Mutating a nanobody against Brevibacillus FbpA

The target was the Fur-regulated basic protein FbpA from Brevibacillus: MTDEQLAILKSFGFCMEQGQVKHLKLGIVTDSKEFAGFSSAEELRAHVKALLRTQCQWKRGKETEGM

The starting binder was a nanobody (VHH): QVQLQESGGGLVQPGGSLRLSCAASGRTSSRLQSSWFRQAPGKEREFVATAYLIEGRPFYADSVQGRFTVSRDNAKNTVYLQMNSLKPEDTAVYYCAIRSPGRYFIQNLYWGQGTQVTVSS

Folding the sequences together gives this model.
Amino acid sequence: MTDEQLAILKSFGFCMEQGQVKHLKLGIVTDSKEFAGFSSAEELRAHVKALLRTQCQWKRGKETEGM
Amino acid sequence: QVQLQESGGGLVQPGGSLRLSCAASGRTSSRLQSSWFRQAPGKEREFVATAYLIEGRPFYADSVQGRFTVSRDNAKNTVYLQMNSLKPEDTAVYYCAIRSPGRYFIQNLYWGQGTQVTVSS
């Protein structure tokens, strides 16, 4: 993951721990590999925005799946 | 826990088509991200496609836009990647990734084992 990609993730509220990428407010824990391999900053931002929107929608519908 | 099984890979000629499947077992949600990534030898894993059913519209890497289509069968808990007009540069191990609910509303991303796609004459 590049320094630019890391800066983008931090601007959206993510933090990094030993290969894990976390968004503590929204409850996301993922592998840094998820964010590698985007060809542009704009593609990465689009992916991150969609990820955050999906998680916000999941929390609004909380406990609907497999609880 | 979530377990993922990819299938559908193989050897195909340029211009051909393949359909990859990713069957998930365990806790999953139709509201969550399901994604495809790929990794060619000696390269980093790269993004291919994501299905965001709640948001209604899938998202694709520029390199595959218009050639690949992602879909999901929620009844079978299976995600598909339809790959058309294949090129040698599409040769890679393809991985699916699915988010699943964890404890305390934490979402974890799970990866499959990968399926090899080889595009060569």
């Amino acid at each position: 993951m590049t320094d630019e990609q890391l800066a983008i993730l931090k601007s959206f509220g993510f933090c990094m721990e030993q290969g894990q990428v976390k968004h503590l407010k929204l409850g996301i824990v993922t592998d840094s590999k998820e964010f590698a391999g985007f060809s542009s900053a704009e593609e990465l931002r689009a992916h991150v925005k969609a990820l955050l929107r999906t998680q916000c929608q999941w929390k609004r519908g909380k406990e609907t799946e497999g609880m | 826990q979530v377990q993922l099984q990819e299938s559908g890979g193989g050897l195909v000629q340029p211009g051909g088509s393949l359909r990859l499947s990713c069957a998930a077992s365990g806790r999953t949600s139709s509201r969550l991200q399901s994604s495809w990534f790929r990794q060619a030898p000696g390269k980093e894993r790269e993004f291919v496609a994501t299905a965001y059913l709640i948001e209604g519209r899938p998202f694709y890497a520029d390199s595959v836009q218009g050639r690949f289509t992602v879909s999901r069968d929620n009844a079978k808990n299976t995600v598909y990647l339809q790959m058309n007009s294949l090129k040698p540069e599409d040769t890679a191990v393809y991985y699916c990734a699915i988010r699943s609910p964890g404890r305390y509303f934490i979402q974890n991303l799970y990866w499959g084992q990968g399926t090899q796609v080889t595009v060569s004459s």

Residues were numbered sequentially along each chain, not by an antibody scheme. The site was largely helical, with a strand alongside. In the binder's CDR2, Y52 hydrogen-bonded to target H47, and F59 lay against target E43, A46 and H47. In CDR3, R99 formed a salt bridge with target E34, while Q107 paired its backbone with the target strand at G27 and V29. Binder L32, P101, F105 and Q107 gathered around target W58, and framework residues met target E34, G37 and F38.

All structures and binding effects here came from computation, not measurement. Each candidate was made from the best design so far, called the template, and compared with it.

R27M/S29L/E55L was predicted to bind more weakly than the starting template. In CDR1, R27 and S29 had only grazed target M67 and W58, while E55 in CDR2 had rested against target R53. The candidate could not be placed reliably. Losing an acid beside that arginine may have hurt, but the mutations were not separated.

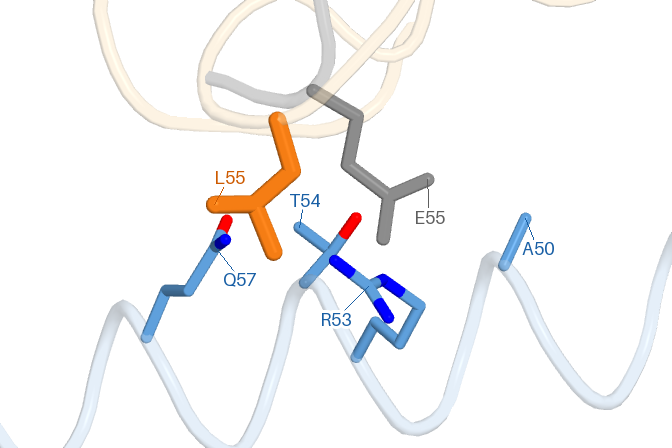
E55L overlaid on the template's pose near target A50, R53, T54 and Q57, with the old side chain gray, the new one orange and target residues blue. Only one of the repeated predictions is pictured each time, with dashes for its possible hydrogen bonds; only those that persist from model to model count as bonds in the text.

R27P/S30D/R99Q ranked lower. Binder R27 and S30 had offered little or no contact, whereas R99 had bridged to target E34 and touched target L51. Neutral glutamine cannot form that salt bridge, making it a plausible cause, although no dependable model of the complex emerged.

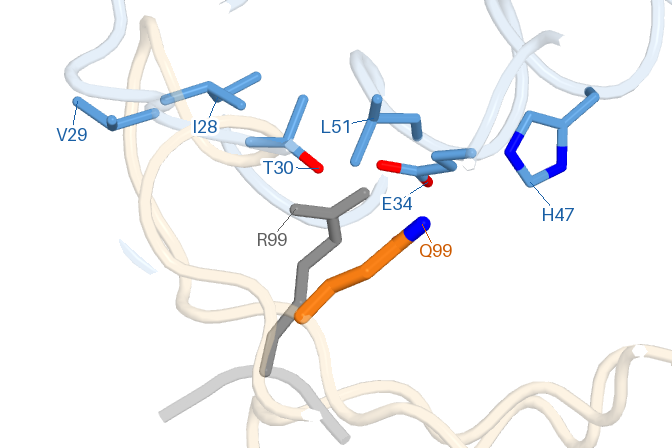
R99Q overlaid on the template's pose, with target E34, H47 and L51.

E55W/F105H/Q107W gave a poorer predicted binder, with an uncertain placement. It altered the residues that had met target R53, Q55, W58 and K62. Binder Q107 had also been held against the target strand, where a bulky tryptophan may not have fitted.

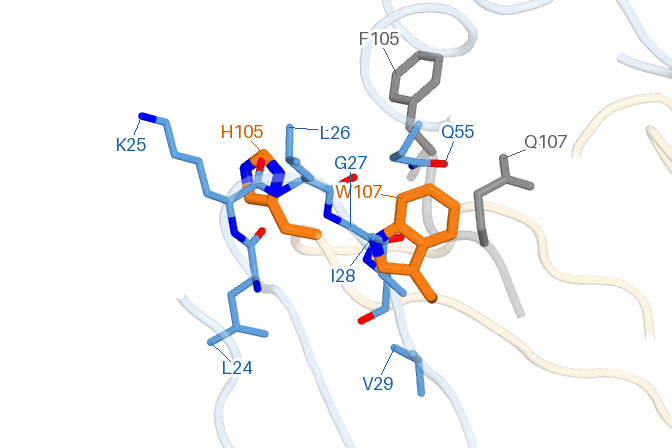
Q107W and F105H overlaid on the template's pose, near target G27, V29 and Q55.

L32F/F59H ranked about level with the template and was not kept. Binder F32 lost leucine's contact with target W58, and H59 only brushed target A46, while binder R99 gained a contact with target W58. The thinner contacts did not readily explain the unchanged ranking.

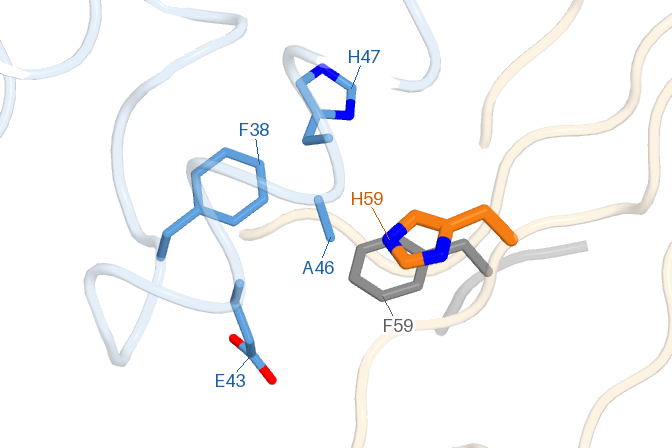
F59H beside target F38, E43, A46 and H47.

I54D left predicted binding essentially unchanged, and the template stayed. This CDR2 isoleucine had leaned on target Q57, which aspartate scarcely reached. That contact therefore seemed to be worth little.

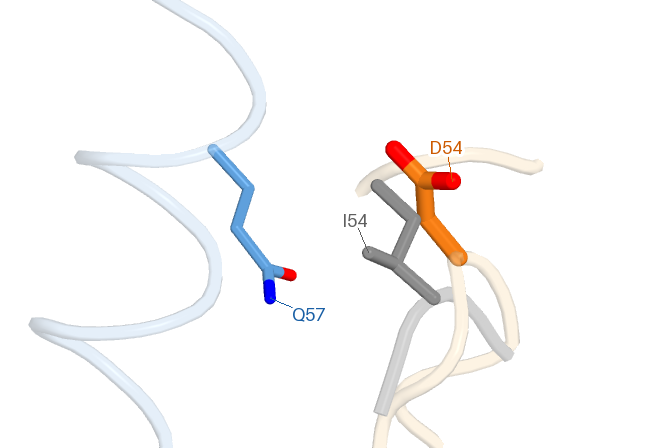
I54D beside target Q57.

With L109Y, the nanobody was predicted to bind more weakly. The CDR3 leucine had sat against target E34, and the tyrosine candidate found no convincing pose. Either the larger ring or its hydroxyl might have been hard to accommodate.

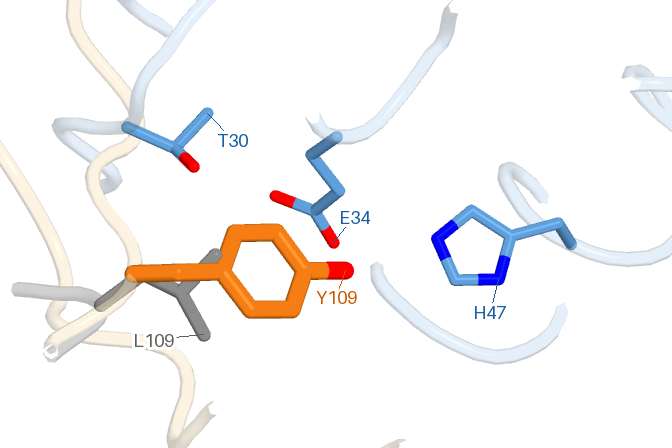
L109Y overlaid on the template's pose, near target T30, E34 and H47.

I54A was a better predicted binder and became the template. Alanine made only a glancing contact with target Q57, less than isoleucine had, so added contact did not explain the gain. A small, neutral side chain may have sat more comfortably by the helix than either bulky isoleucine or charged aspartate.

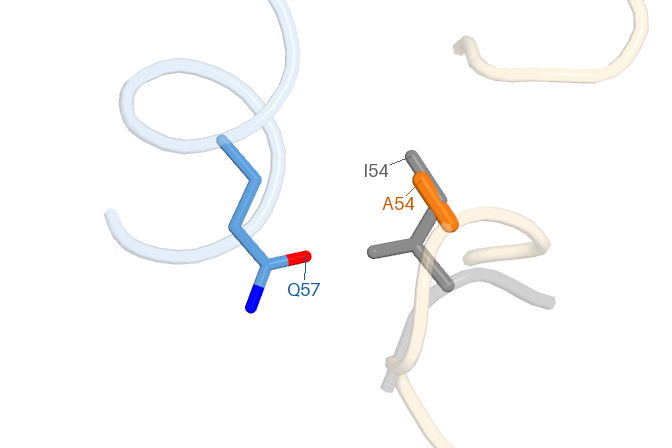
I54A beside target Q57.

L32I/R103E ranked higher, and both mutations were carried forward. Binder I32 kept the contact with target W58 and added target T54, while position 103 in CDR3 made no lasting contact before or after. Binder A54 now touched target R53 and formed a backbone hydrogen bond with target T54, and binder F59 reached target A50. Framework E46 and D62 lost their respective contacts with target G37 and E43. Isoleucine, which branches nearer the backbone, may have helped seat the loops on the helix, though this pair alone could not establish that.

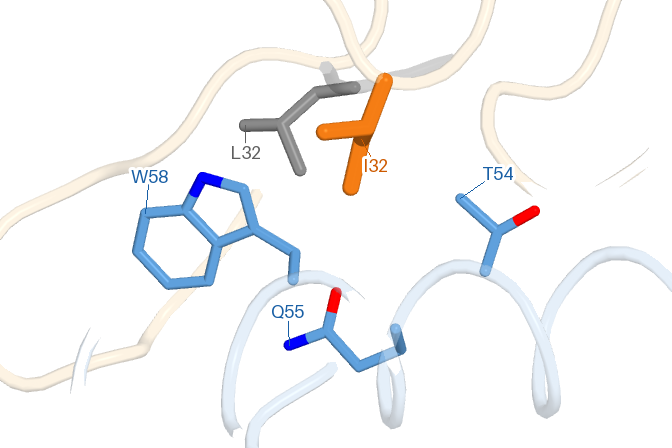
L32I among target T54, Q55 and W58.

F59D was predicted to bind far more weakly. The ring had covered target A46, H47 and A50, and with aspartate the binder had no reliable placement. A short, charged side chain was probably a poor match for this alanine-rich helix face, where it would have to shed water with little in return.

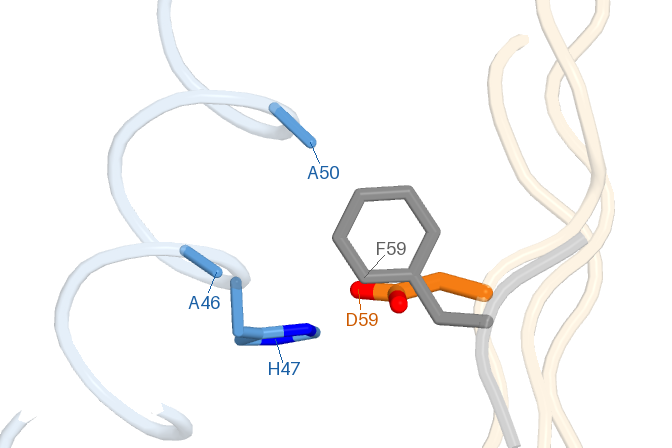
F59D with target A46, H47 and A50.

The reversion I32L ranked far lower. Leucine retained target W58 but lost target T54. The earlier contacts of binder E46 and D62 returned, while binder F47, Y52 and A54 lost touch with target H47, L51 and R53, respectively. Because binder E103 remained, this candidate isolated position 32 and pointed to isoleucine as the source of the earlier gain. The two side chains are isomers, so shape seemed to matter more than size.

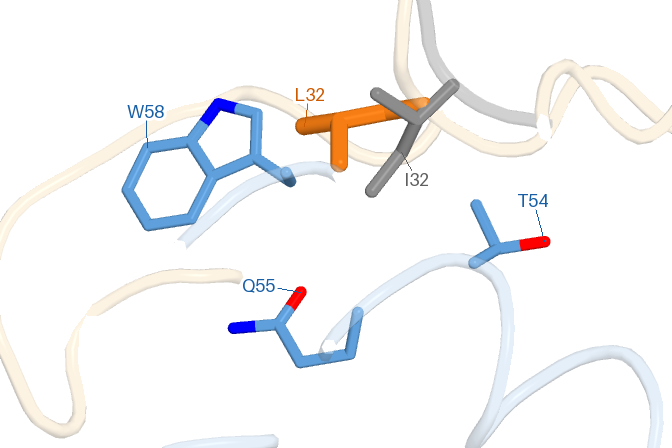
I32L among target T54, Q55 and W58.

I32H/A54N was a much poorer predicted binder and could not be positioned with confidence. Binder I32 had contacted target T54 and W58, and binder A54 had nestled against target R53, T54 and Q57. Larger, polar replacements may have disturbed this close fit, but neither could be blamed individually.

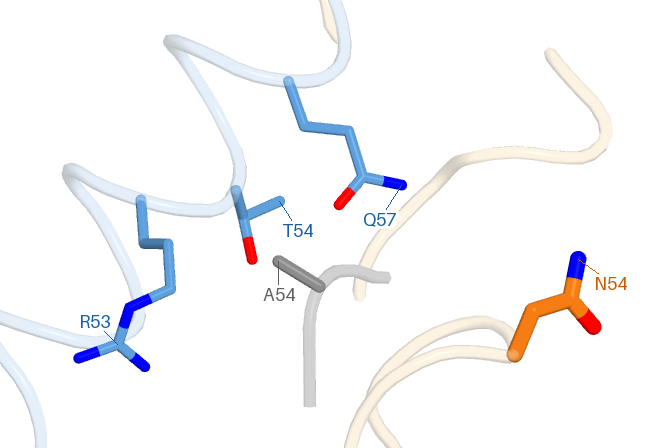
A54N overlaid on the template's pose, near target R53, T54 and Q57.

Q107T/N108R/L109F was predicted to bind far more tightly and became the template. Binder T107 preserved glutamine's backbone pairing with target G27 and V29, its hydrogen bond to target Q55 and its contact with target W58. Binder R108 settled against target V29, which asparagine had only skimmed. Binder F109 kept target E34, added target T30 and made a new backbone hydrogen bond with target V29, while binder I106 gained contact with target G27. Together the mutations appeared to extend the pairing of CDR3 with the target strand. A ring evidently could fit at 109, at least with these neighbors.

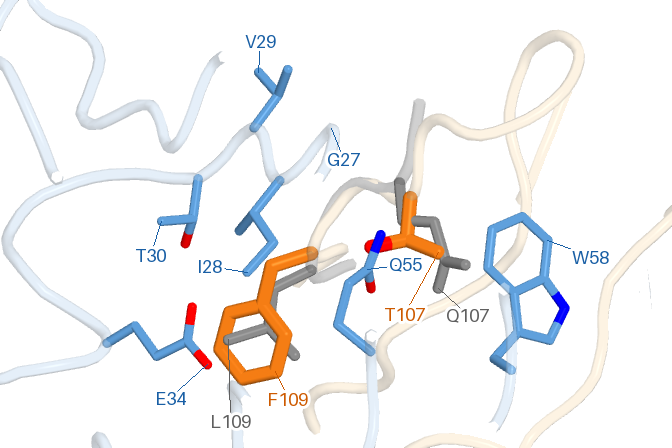
Q107T and L109F with target G27, V29, T30, E34, Q55 and W58.

F105G ranked far below the new template. The CDR3 phenylalanine had lain against target K62 and E63, whereas glycine only brushed target K59. A new contact between binder Y52 and target T54 did not compensate. Removing the ring probably cost packing against the carbon chains of those charged residues, and glycine may also have loosened the loop.

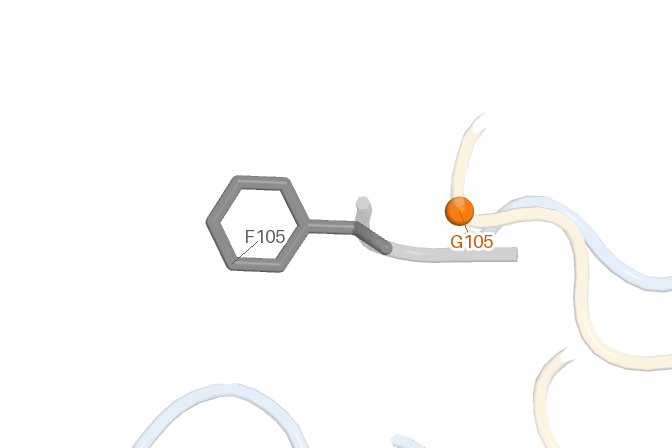
F105G, with the old binder overlaid on the new pose and no target residue near enough to draw.

Y52L made a much poorer predicted binder. Tyrosine had hydrogen-bonded to target H47 and fitted against target H47, A50 and L51, but leucine held no steady contact. The binder shifted, its Q33 leaving target E34 for those same residues, while binder I32 and F37 lost target W58 and E34. The tyrosine thus seemed to anchor the overall pose.

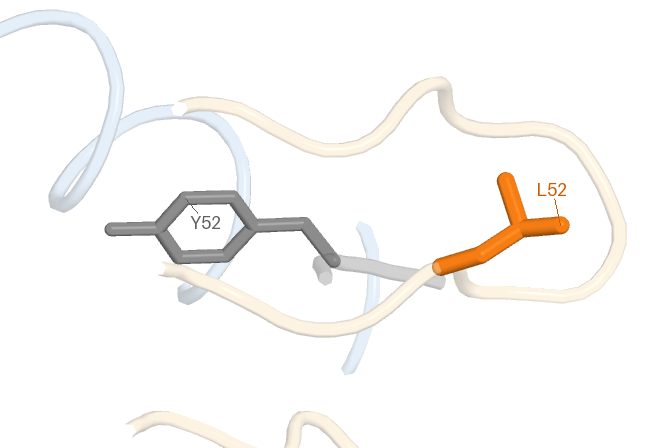
Y52L, with the old binder overlaid on the new pose and no target residue within drawing range.

Y52R/R108Y ranked lower. Binder R52 still hydrogen-bonded to target H47 and touched target A50, L51 and now T54, and binder Y108 stayed against target V29. Binder F105 gained target W58, but binder F47 lost target H47, and binder A54 lost its contact with target R53 and its hydrogen bond to target T54. Arginine may have imitated tyrosine only in part, though the change at 108 could also have contributed.

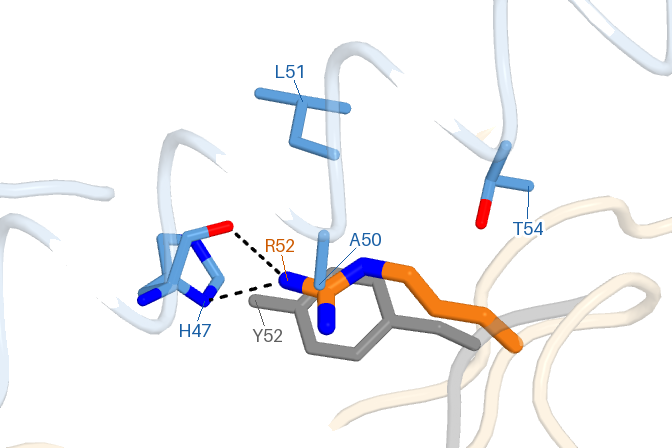
Y52R beside target H47, A50, L51 and T54.

Y52G/F59Y was predicted to bind much more weakly. Binder G52 had no stable contact, and Y59 only skimmed target E43, A46 and H47. Binder T107 gained a hydrogen bond to the backbone of target G27, but binder I32 lost target W58, and binder Q33 and A54 lost hydrogen bonds to target E34 and T54. The losses resembled those of Y52L, suggesting a missing anchor again, without clearing F59Y.

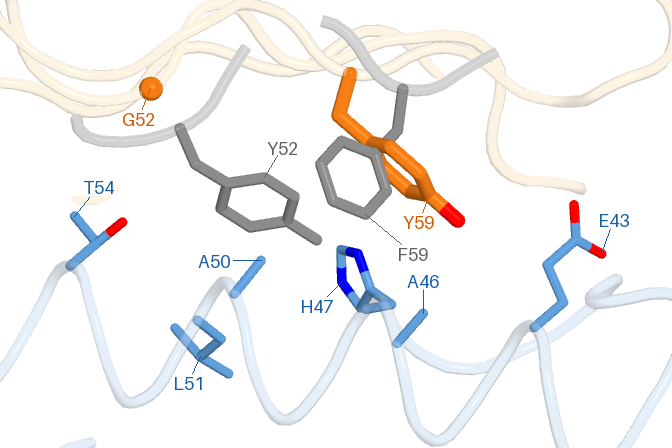
F59Y and Y52G along target E43, A46, H47, A50, L51 and T54.

F105R/F109Y ranked far lower. Binder R105 gave up the ring's contacts with target K62 and E63 and brought a positive charge close to target K59, where repulsion was likely. Binder Y109 still touched target T30 and E34 but lost the backbone bond with target V29. Either change could have been costly.

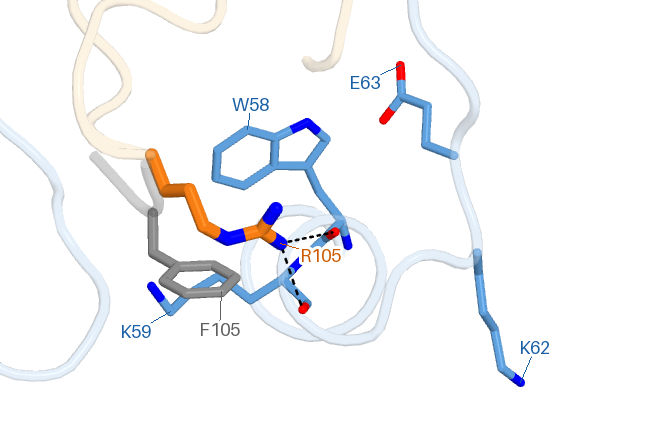
F105R near target W58, K59, K62 and E63.

I106L/F109Y was a far poorer predicted binder, with no trustworthy pose. Both positions had lined the target strand, binder I106 at target G27 and binder F109 at target V29 and T30. Their effects were not separated, but every candidate with tyrosine at 109 had ranked lower, suggesting that its hydroxyl was unwelcome.

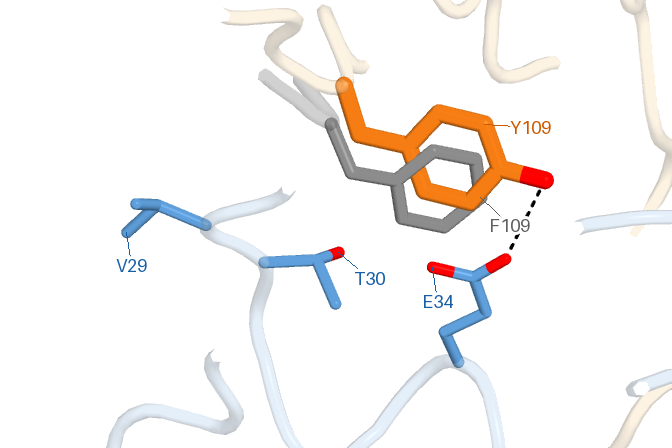
F109Y beside target V29, T30 and E34.

The best design overall carried L32I/I54A/R103E/Q107T/N108R/L109F, ranked far higher than the start and had a confidently predicted interface: QVQLQESGGGLVQPGGSLRLSCAASGRTSSRIQSSWFRQAPGKEREFVATAYLAEGRPFYADSVQGRFTVSRDNAKNTVYLQMNSLKPEDTAVYYCAIRSPGEYFITRFYWGQGTQVTVSS

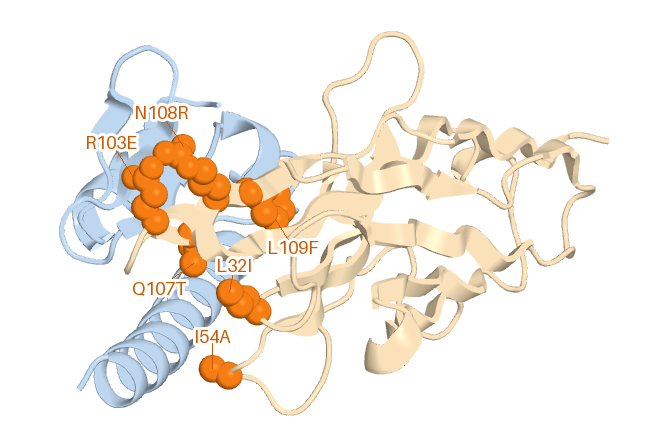
The whole final complex, with the target pale blue, the binder pale orange and side chains that differ from the start as orange spheres.

The predictions favored a binder that gripped the target's helical face while pairing with its strand. On the helical side, they favored isoleucine at binder 32 against target T54 and W58, small neutral alanine at binder 54, tyrosine at binder 52 to pack and hydrogen-bond at target H47, and phenylalanine at binder 59 over target A46 and A50. In CDR3, they favored a nonpolar ring at 105 against target K62 and E63, and T107, R108 and F109 as a set along target G27 to T30. Binder R99 kept its salt bridge to target E34 in the best design, while E103 showed no benefit of its own.

Single mutations argued against leucine at binder 32 or 52, aspartate at 59, glycine at 105 and tyrosine at 109. Less certainly, combined mutations argued against removing the charge at binder 99, adding bulk at 107 or placing a positive charge at 105 beside target K59.